The target is a DUF6455 family protein from Rhizobium, possibly a single domain of it: MSILNYFIRVNEHAMLLEAMTAKLGLTAHLEELPDHRNVMKRAGQRCLACSRPHDCADWLEDNDEPEQAPRFCRNRDLFARMRDQMLADQAAQNSL

The starting binder is a nanobody, numbered sequentially along its chain: DVQLVESGGGSVQAGGSLRLSCAASGKTSNIYIMGWFRQAPGKEREGVAAGLMKKGETYYADSVKGRFTVSLDNAENTVYLQMNSLKPEDTALYYCAAVQGDDDGGYGGFFEFYWGQGTQVTVSS

Structure prediction before any mutation:
């Protein structure tokens, strides 16, 4: 893989990761984490290793308000944990 | 947190030249790659050229080889795109982009990707 092809691949996967994060409603929650950069670094490593960027793009277009990442997403478990934590935080605030 | 500031776009006639520049500011340590994408109306974005900041090696899409030259100023975290022998098909919005690694040297790891606002290049026949 040439460096230009690597550069293109990194760009494509970075955009998809950001779009998935936003689609799942996690952008603000992520920015509030004290270790945000390390979380996103590891998420990016998993996303860059993914061989299905076209499937990811199609899924993002086909799903408006998803509650879960697609099953093929290598960050699926990370996103599920973050969404569970975000919803738990919201529920605790509402009960007060 | 890296901001990319692009300049140098404009209009020229076919056969003309333009030079684009893009400077990175902010937390710029470990910028690994800087380069250029372009997107013409109704077309998908395509990679144009890229350079390794420390080694100075440069890489080009086949459609621009021999006409475009990337140059790098690692000390200023700046990339340039000299565009010669411009053709109407080079008309596009040109985006600067950068890949930043972490302090650990970044092999196989995720790099943060940064993107400029774009600068328009228009080549008339």
């Amino acid at each position: 893989m040439s460096i230009l092809n690597y550069f293109i691949r990194v760009n494509e996967h970075a955009m998809l990761l950001e779009a998935m994060t936003a689609k799942l409603g996690l952008t603000a929650h992520l920015e509030e984490l004290p270790d945000h950069r390390n979380v996103m670094k590891r998420a990016g490593q998993r996303c860059l290793a993914c061989s299905r960027p076209h499937d990811c793009a199609d899924w993002l277009e086909d799903n408006d308000e998803p509650e879960q990442a697609p099953r093929f997403c290598r960050n699926r478990d990370l996103f599920a944990r973050m969404r569970d934590q975000m919803l738990a935080d919201q529920a605790a605030q509402n009960s007060l | 947190d890296v901001q990319l500031v692009e300049s140098g776009g404009g209009s020229v006639q076919a056969g003309g030249s333009l030079r684009l520049s893009c400077a990175a500011s902010g937390k710029t340590s470990n910028i690994y790659i800087m380069g250029w994408f372009r997107q013409a109306p109704g077309k998908e974005r395509e990679g144009v050229a890229a350079g390794l900041m420390k080694k100075g090696e440069t890489y080009y899409a086949d459609s621009v080889k021999g006409r475009f030259t990337v140059s790098l100023d690692n000390a200023e975290n700046t990339v340039y795109l000299q565009m010669n022998s411009l053709k109407p098909e080079d008309t596009a919005l040109y985006y600067c982009a950068a890949v930043q690694g972490d302090d650990d040297g970044g092999y196989g790891g995720f790099f943060e990707f940064y993107w400029g606002q774009g600068t328009q290049v228009t080549v008339s026949s």

All structures and binding changes here are computed predictions, not laboratory measurements.

## Mutant 1

The binder mutations p.Gln100Glu and p.Phe111Val lie in CDR3, where Gln100 grazes target Arg37 and Phe111 grazes target Val10. Does predicted binding retain, exceed or fall short of the starting level?

It exceeds it, and both mutations are kept. Glu100 forms a salt bridge with target Arg37, while binder Glu112 loses its own, and Val111 packs against the same arginine. The new charge pairing may help, but neither mutation is tested alone.

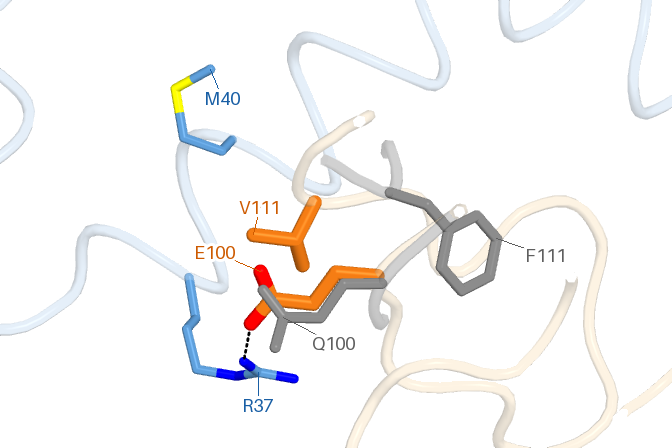
The p.Phe111Val and p.Gln100Glu mutations near target Arg37 and Met40, with old side chains gray, new ones orange and target residues blue. Throughout, dashed lines are the polar contacts of just the one model drawn; only those that persist from model to model count as bonds in the text.

## Mutant 2

Binder Tyr107, in CDR3, has no steady contact with the target. How would p.Tyr107Lys change the interaction?

It likely wouldn't change predicted binding, so Tyr107 stays. Lysine finds no partner either, which probably explains why trading a ring for a charge matters little in this design.

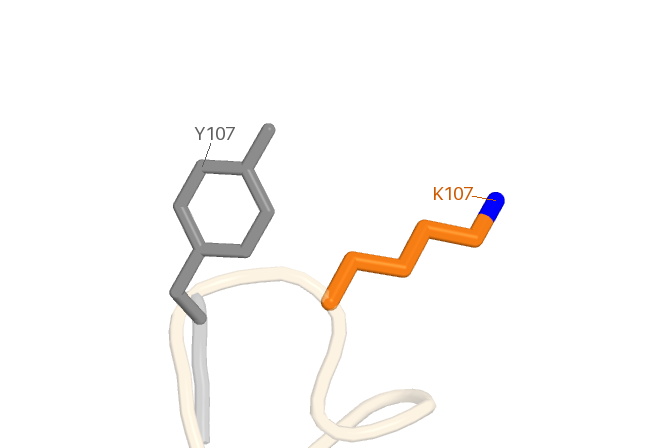
The p.Tyr107Lys mutation, with no target residue close enough to draw.

## Mutant 3

Binder Tyr32 in CDR1 hydrogen-bonds to target Tyr6, and Phe110 in CDR3 rests against target Val10, Ala14, Leu17 and Gly44. What happens to binding with p.Tyr32Trp and p.Phe110Ser together?

It is predicted to go down, and the pair is dropped. No reliable binding arrangement emerges. Tryptophan lacks tyrosine's hydroxyl and serine cannot replace a large nonpolar ring, so either could be responsible.

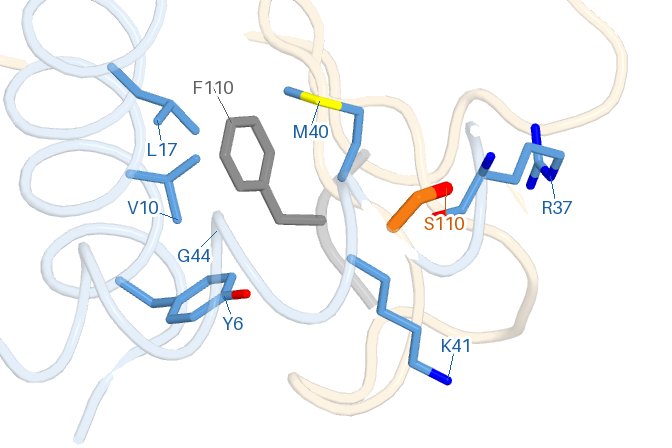
The p.Phe110Ser mutation overlaid on the earlier complex, near target Val10, Leu17, Met40 and Gly44.

## Mutant 4

Binder Ile33, in CDR1, packs against target Ile3, Tyr6 and Phe7. True or false: the p.Ile33Tyr mutant binds less tightly than the best design so far.

True; it is predicted to bind far less tightly, so Ile33 stays. The complex cannot be modelled with confidence. A long tyrosine ring probably does not fit where compact isoleucine nestles among these helical side chains.

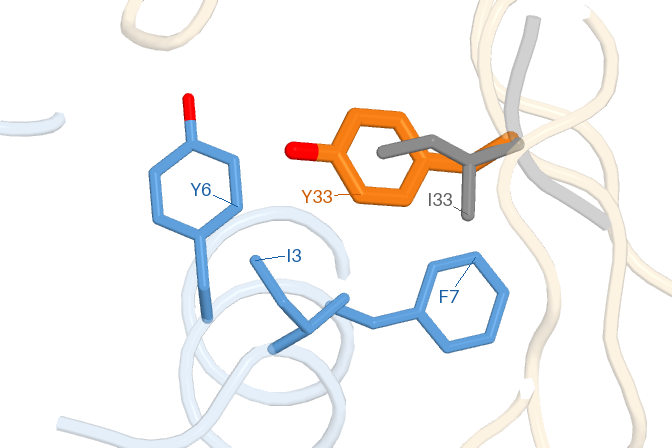
The p.Ile33Tyr mutation beside target Ile3, Tyr6 and Phe7.

## Mutant 5

Binder Ala97, at the base of CDR3, lies against target Phe7. Is binding increased, decreased or unchanged by p.Ala97Trp?

Sharply decreased, by prediction, and alanine is retained. The mutant has no dependable placement on the target. Tryptophan likely fills the space that the target's phenylalanine needs.

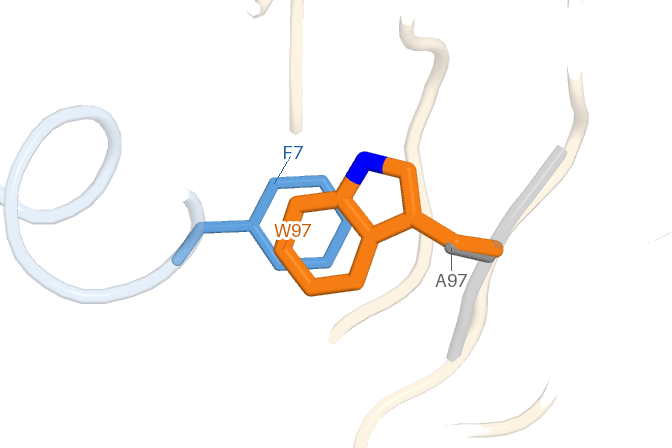
The p.Ala97Trp mutation overlaid on the earlier complex, beside target Phe7.

## Mutant 6

Binder Ser29, in CDR1, makes no lasting target contact. Determine whether p.Ser29Leu retains, exceeds or falls short of the binding of the best design so far.

It exceeds it in the prediction and is carried forward. Leu29 makes no steady contact either, but binder Tyr107 now hydrogen-bonds to target Arg9 and packs against both it and Leu48. Binder Ala50, Phe110 and Trp115 lose contacts with target Leu4, Ala14 and Asn11, respectively. The benefit seems indirect, perhaps a resettling of the loops.

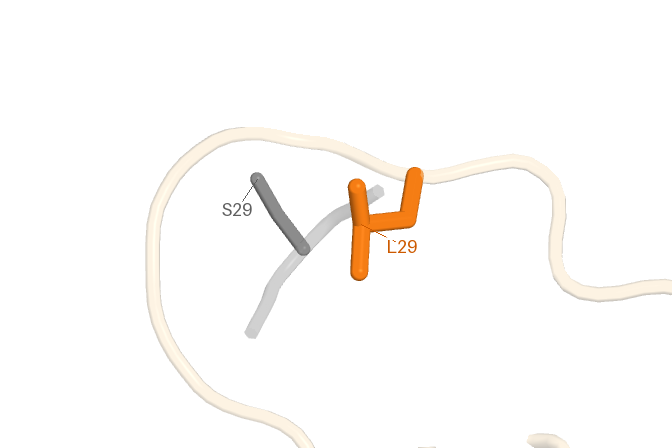
The p.Ser29Leu mutation, with no target residue near enough to show.

## Mutant 7

In the best design so far, CDR3 residue Glu112 again forms a salt bridge with target Arg37. How would p.Glu112Ala change the interaction?

It would strengthen predicted binding, and the mutation is kept. Ala112 has no steady target contact, so the contacts do not explain the gain. Possibly a second acid is redundant when binder Glu100 is available to the same arginine.

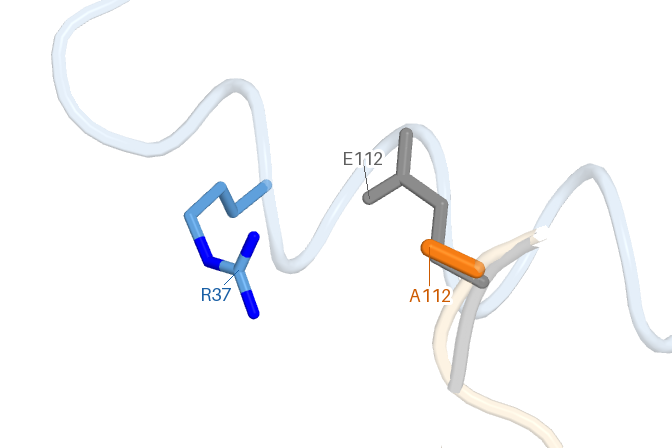
The p.Glu112Ala mutation near target Arg37.

## Mutant 8

Binder Ala98, in CDR3, only brushes target Phe7. What happens to binding in the p.Ala98His mutant?

It is predicted to fall steeply, so Ala98 remains. His98 still only brushes that ring, while binder Tyr107 loses its hold on target Arg9 and Leu48. Extra bulk at the loop's base may displace residues farther along it.

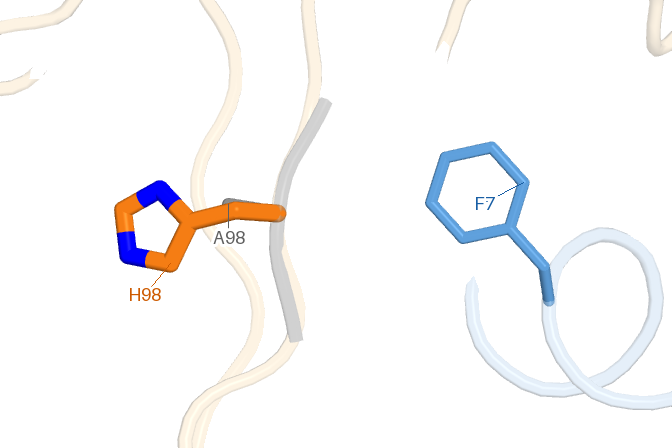
The p.Ala98His mutation near target Phe7.

## Mutant 9

Binder Gly108, in CDR3, hydrogen-bonds through its backbone to target Gln45. True or false: the p.Gly108Asn mutant binds less tightly than the best design so far.

True; predicted binding is much weaker, and glycine stays. Asn108 merely grazes target Gln45, and binder Tyr107 loses contact with target Tyr6 and Arg9. The loop may need a backbone shape that glycine adopts most easily.

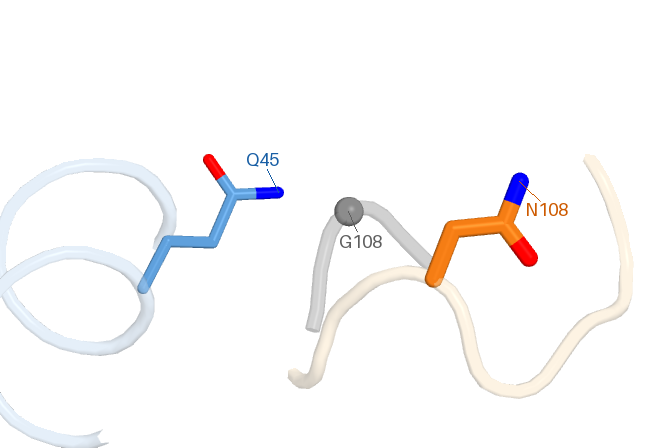
The p.Gly108Asn mutation near target Gln45.

## Mutant 10

Binder Tyr32 now barely reaches target Tyr6, while Tyr107 packs against target Tyr6, Arg9, Leu48 and Ala49 and hydrogen-bonds to Arg9. Classify binding with p.Tyr32Phe and p.Tyr107Phe as increased, decreased or unchanged.

Decreased, in the prediction, so both tyrosines stay. Phe32 remains marginal, and Phe107 is left with packing and a backbone hydrogen bond to target Tyr6. Binder Gly108 and Phe110 lose contacts with target Gln45. The hydroxyl at 107 may matter now that this residue is engaged, though the paired mutation leaves that uncertain.

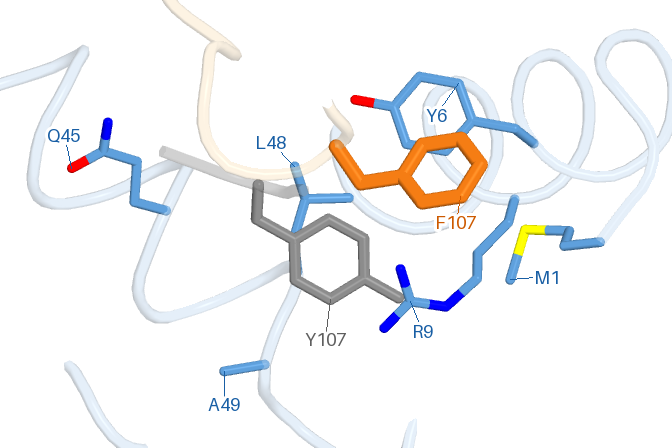
The p.Tyr107Phe mutation among target Tyr6, Arg9, Gln45, Leu48 and Ala49.

## Mutant 11

Binder Gly35, in CDR1, lightly touches target Phe7. Does p.Gly35Ala retain, exceed or fall short of the binding of the best design so far?

It falls far short by prediction and is discarded. No convincing complex is modelled. Even one added methyl group may crowd the hollow that receives the target's ring.

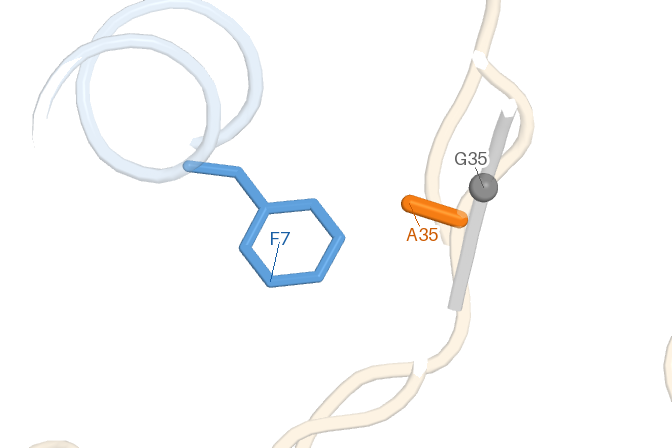
The p.Gly35Ala mutation beside target Phe7.

## Mutant 12

How would p.Gly108Arg, at the CDR3 glycine whose backbone bonds to target Gln45, change the interaction?

It would greatly weaken predicted binding, so Gly108 is retained. Arg108 only skims target Gln45, and binder Tyr107 parts from target Ala49. As with asparagine, a side chain here seems to disrupt the backbone hydrogen bond.

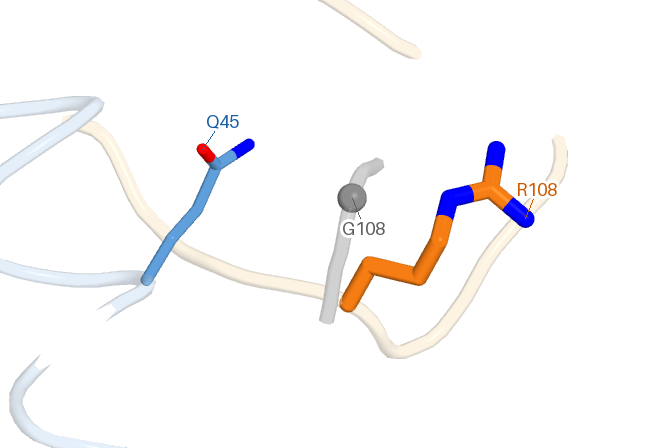
The p.Gly108Arg mutation near target Gln45.

## Mutant 13

Binder Tyr32 and Ala98 make glancing contact with target Tyr6 and Phe7, respectively. What happens to binding with p.Tyr32His and p.Ala98Leu?

Predicted binding drops heavily, and neither is kept. His32 has no steady contact, and Leu98 still only grazes target Phe7. Binder Asp102 gains a salt bridge with target Lys41, but binder Tyr107 releases target Arg9 and Leu48. This echoes p.Ala98His and suggests a size limit at 98, although His32 may contribute.

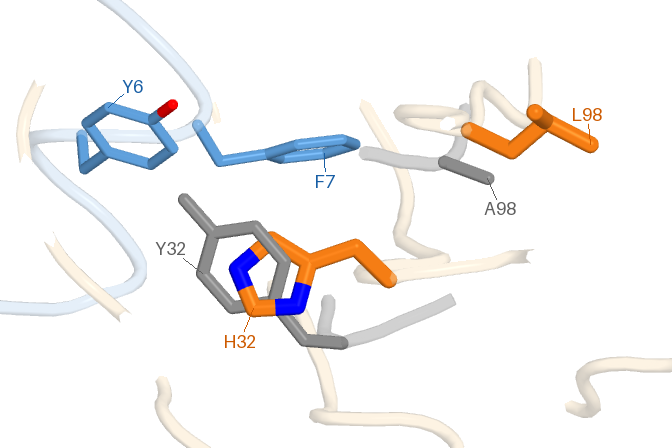
The p.Tyr32His and p.Ala98Leu mutations near target Tyr6 and Phe7.

## Mutant 14

In CDR3, Phe110 packs against target Val10, Gly44, Gln45 and Leu48, with a backbone hydrogen bond to Gln45, and Val111 touches target Lys41. True or false: combining p.Phe110Pro and p.Val111Leu gives weaker binding than the best design so far.

True; binding is predicted to be far weaker, and both are dropped. Pro110 moves to target Ala14, Leu17 and Met40, and Leu111 to target His36 and Met40. Binder Tyr107 loses target Arg9 and Ala49. Proline's rigid backbone may redirect the loop, but its effect cannot be separated from leucine's.

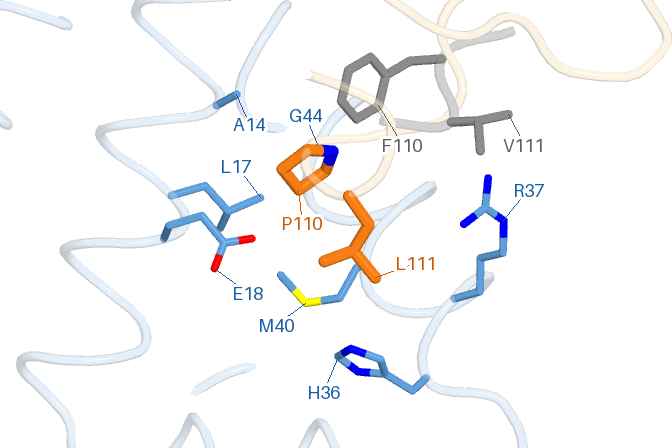
The p.Phe110Pro and p.Val111Leu mutations near target Ala14, Leu17, His36 and Met40.

## Mutant 15

The p.Gly108Thr mutation puts a branched side chain on the CDR3 residue that hydrogen-bonds to target Gln45. Is binding increased, decreased or unchanged?

Greatly decreased, as modelled, so glycine stays. Thr108 only brushes target Tyr6, Gln45 and Leu48, and binder Tyr107 shifts from target Arg9 and Leu48 to Ile3. New contacts from binder Val99 to target Val10 and binder Asp102 to target Lys41 do not compensate. Every replacement tried loses the backbone bond, suggesting that glycine's flexibility or small size is what counts.

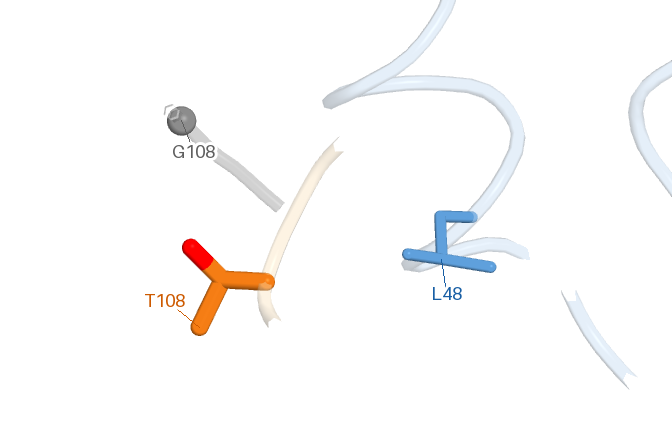
The p.Gly108Thr mutation near target Leu48.

## Mutant 16

Binder Phe110 sits among target Val10, Gly44, Gln45 and Leu48. Determine whether p.Phe110Arg alone retains, exceeds or falls short of the binding of the best design so far.

It is predicted to fall far short, and Phe110 stays. Arg110 packs only against target Lys41. Binder Gly109 and Trp115 gain contacts with target Gln45 and Asn11, but binder Tyr107 and Val111 lose packing. A positive charge is probably a poor substitute for a ring on this largely nonpolar patch flanked by basic residues.

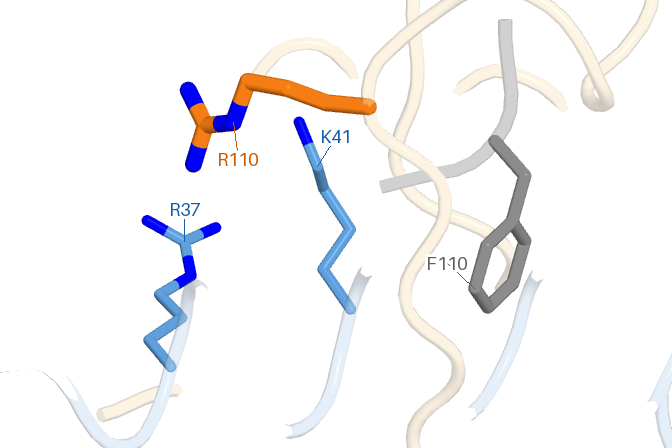
The p.Phe110Arg mutation near target Arg37 and Lys41.

## Mutant 17

Binder Ala50, in CDR2, packs against target Phe7, while Phe110 covers the patch around target Gly44. How would p.Ala50Leu with p.Phe110Asn change the interaction?

They would severely weaken predicted binding, so neither is adopted. The mutant finds no trustworthy placement. Leucine may crowd target Phe7, and asparagine gives up the aromatic surface; either could account for the loss.

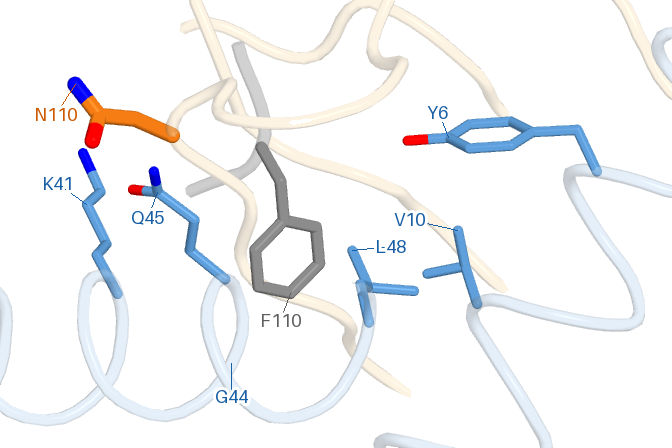
The p.Phe110Asn mutation among target Val10, Gly44, Gln45 and Leu48.

## Mutant 18

Binder Val99, in CDR3, packs against target Phe7. What happens to binding in the p.Val99Leu mutant?

It is predicted to go up, and the mutation is kept. Leu99 reaches target Tyr6 and Val10 as well as Phe7, although binder Tyr107 stops packing against target Arg9. The slightly longer side chain likely fills spare room along this nonpolar helix face.

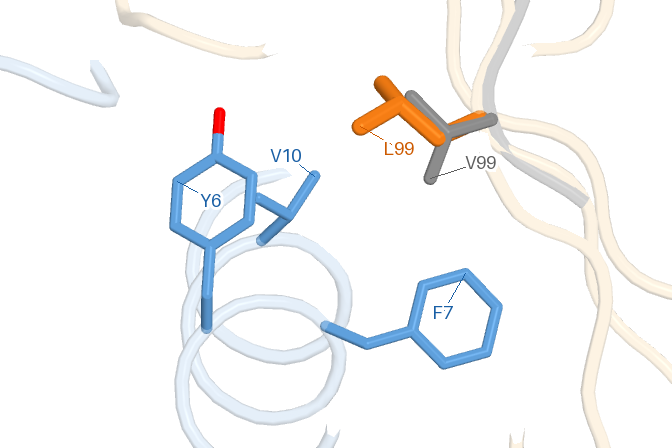
The p.Val99Leu mutation against target Tyr6, Phe7 and Val10.

## Mutant 19

Binder Gly105, in CDR3, has no steady target contact. True or false: the p.Gly105Val mutant binds less tightly than the best design so far.

True; it is predicted to bind much less tightly, so Gly105 stays. Val105 makes no steady contact either, and the contacts offer no explanation. Branched valine may restrict a bend the loop needs.

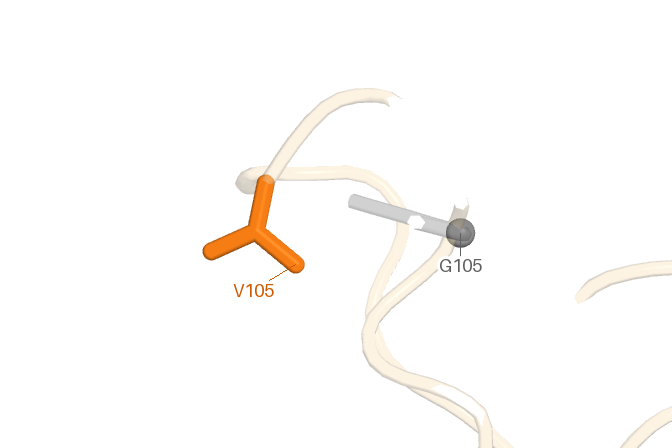
The p.Gly105Val mutation, with no target residue close enough to draw.

## What the target favors

The best design overall is mutant 18, carrying p.Ser29Leu, p.Val99Leu, p.Gln100Glu, p.Phe111Val and p.Glu112Ala. Its interface is confidently modelled, and its predicted binding is far better than the starting design's.

Its sequence is: DVQLVESGGGSVQAGGSLRLSCAASGKTLNIYIMGWFRQAPGKEREGVAAGLMKKGETYYADSVKGRFTVSLDNAENTVYLQMNSLKPEDTALYYCAALEGDDDGGYGGFVAFYWGQGTQVTVSS

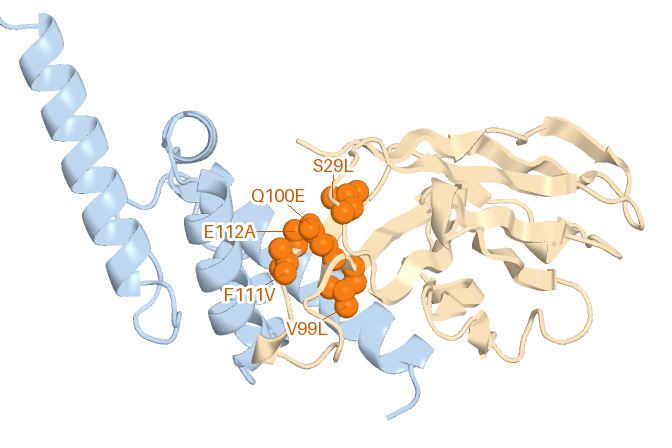
The final complex, with the target pale blue, the binder pale orange and side chains that differ from the start as orange spheres.

The predictions favor a close, nonpolar fit around target Phe7 and its helix neighbors Ile3, Tyr6 and Val10. Binder Ile33, Phe37, Ala50, Ala97, Leu99 and Phe113 surround that ring, while Leu52 and Tyr59 cover target Ile3. Framework residues Arg45 and Trp115 extend the binder's contact to target Met15. Leucine suits binder position 99, but 35, 97 and 98, and possibly 50, are best left small, and 33 no bulkier than isoleucine.

Elsewhere, they favor an aromatic binder residue at 110 against target Val10, Gly44, Gln45 and Leu48, and probably a tyrosine at 107 to hydrogen-bond to target Arg9. Binder Glu100 and Asp102 pair with target Arg37 and Lys41, while position 112 does better with alanine than another acid. Leu29 appears to help from outside the interface. The changes to avoid are crowding target Phe7, removing the ring at binder position 110, and replacing the CDR3 glycines at 105 and 108.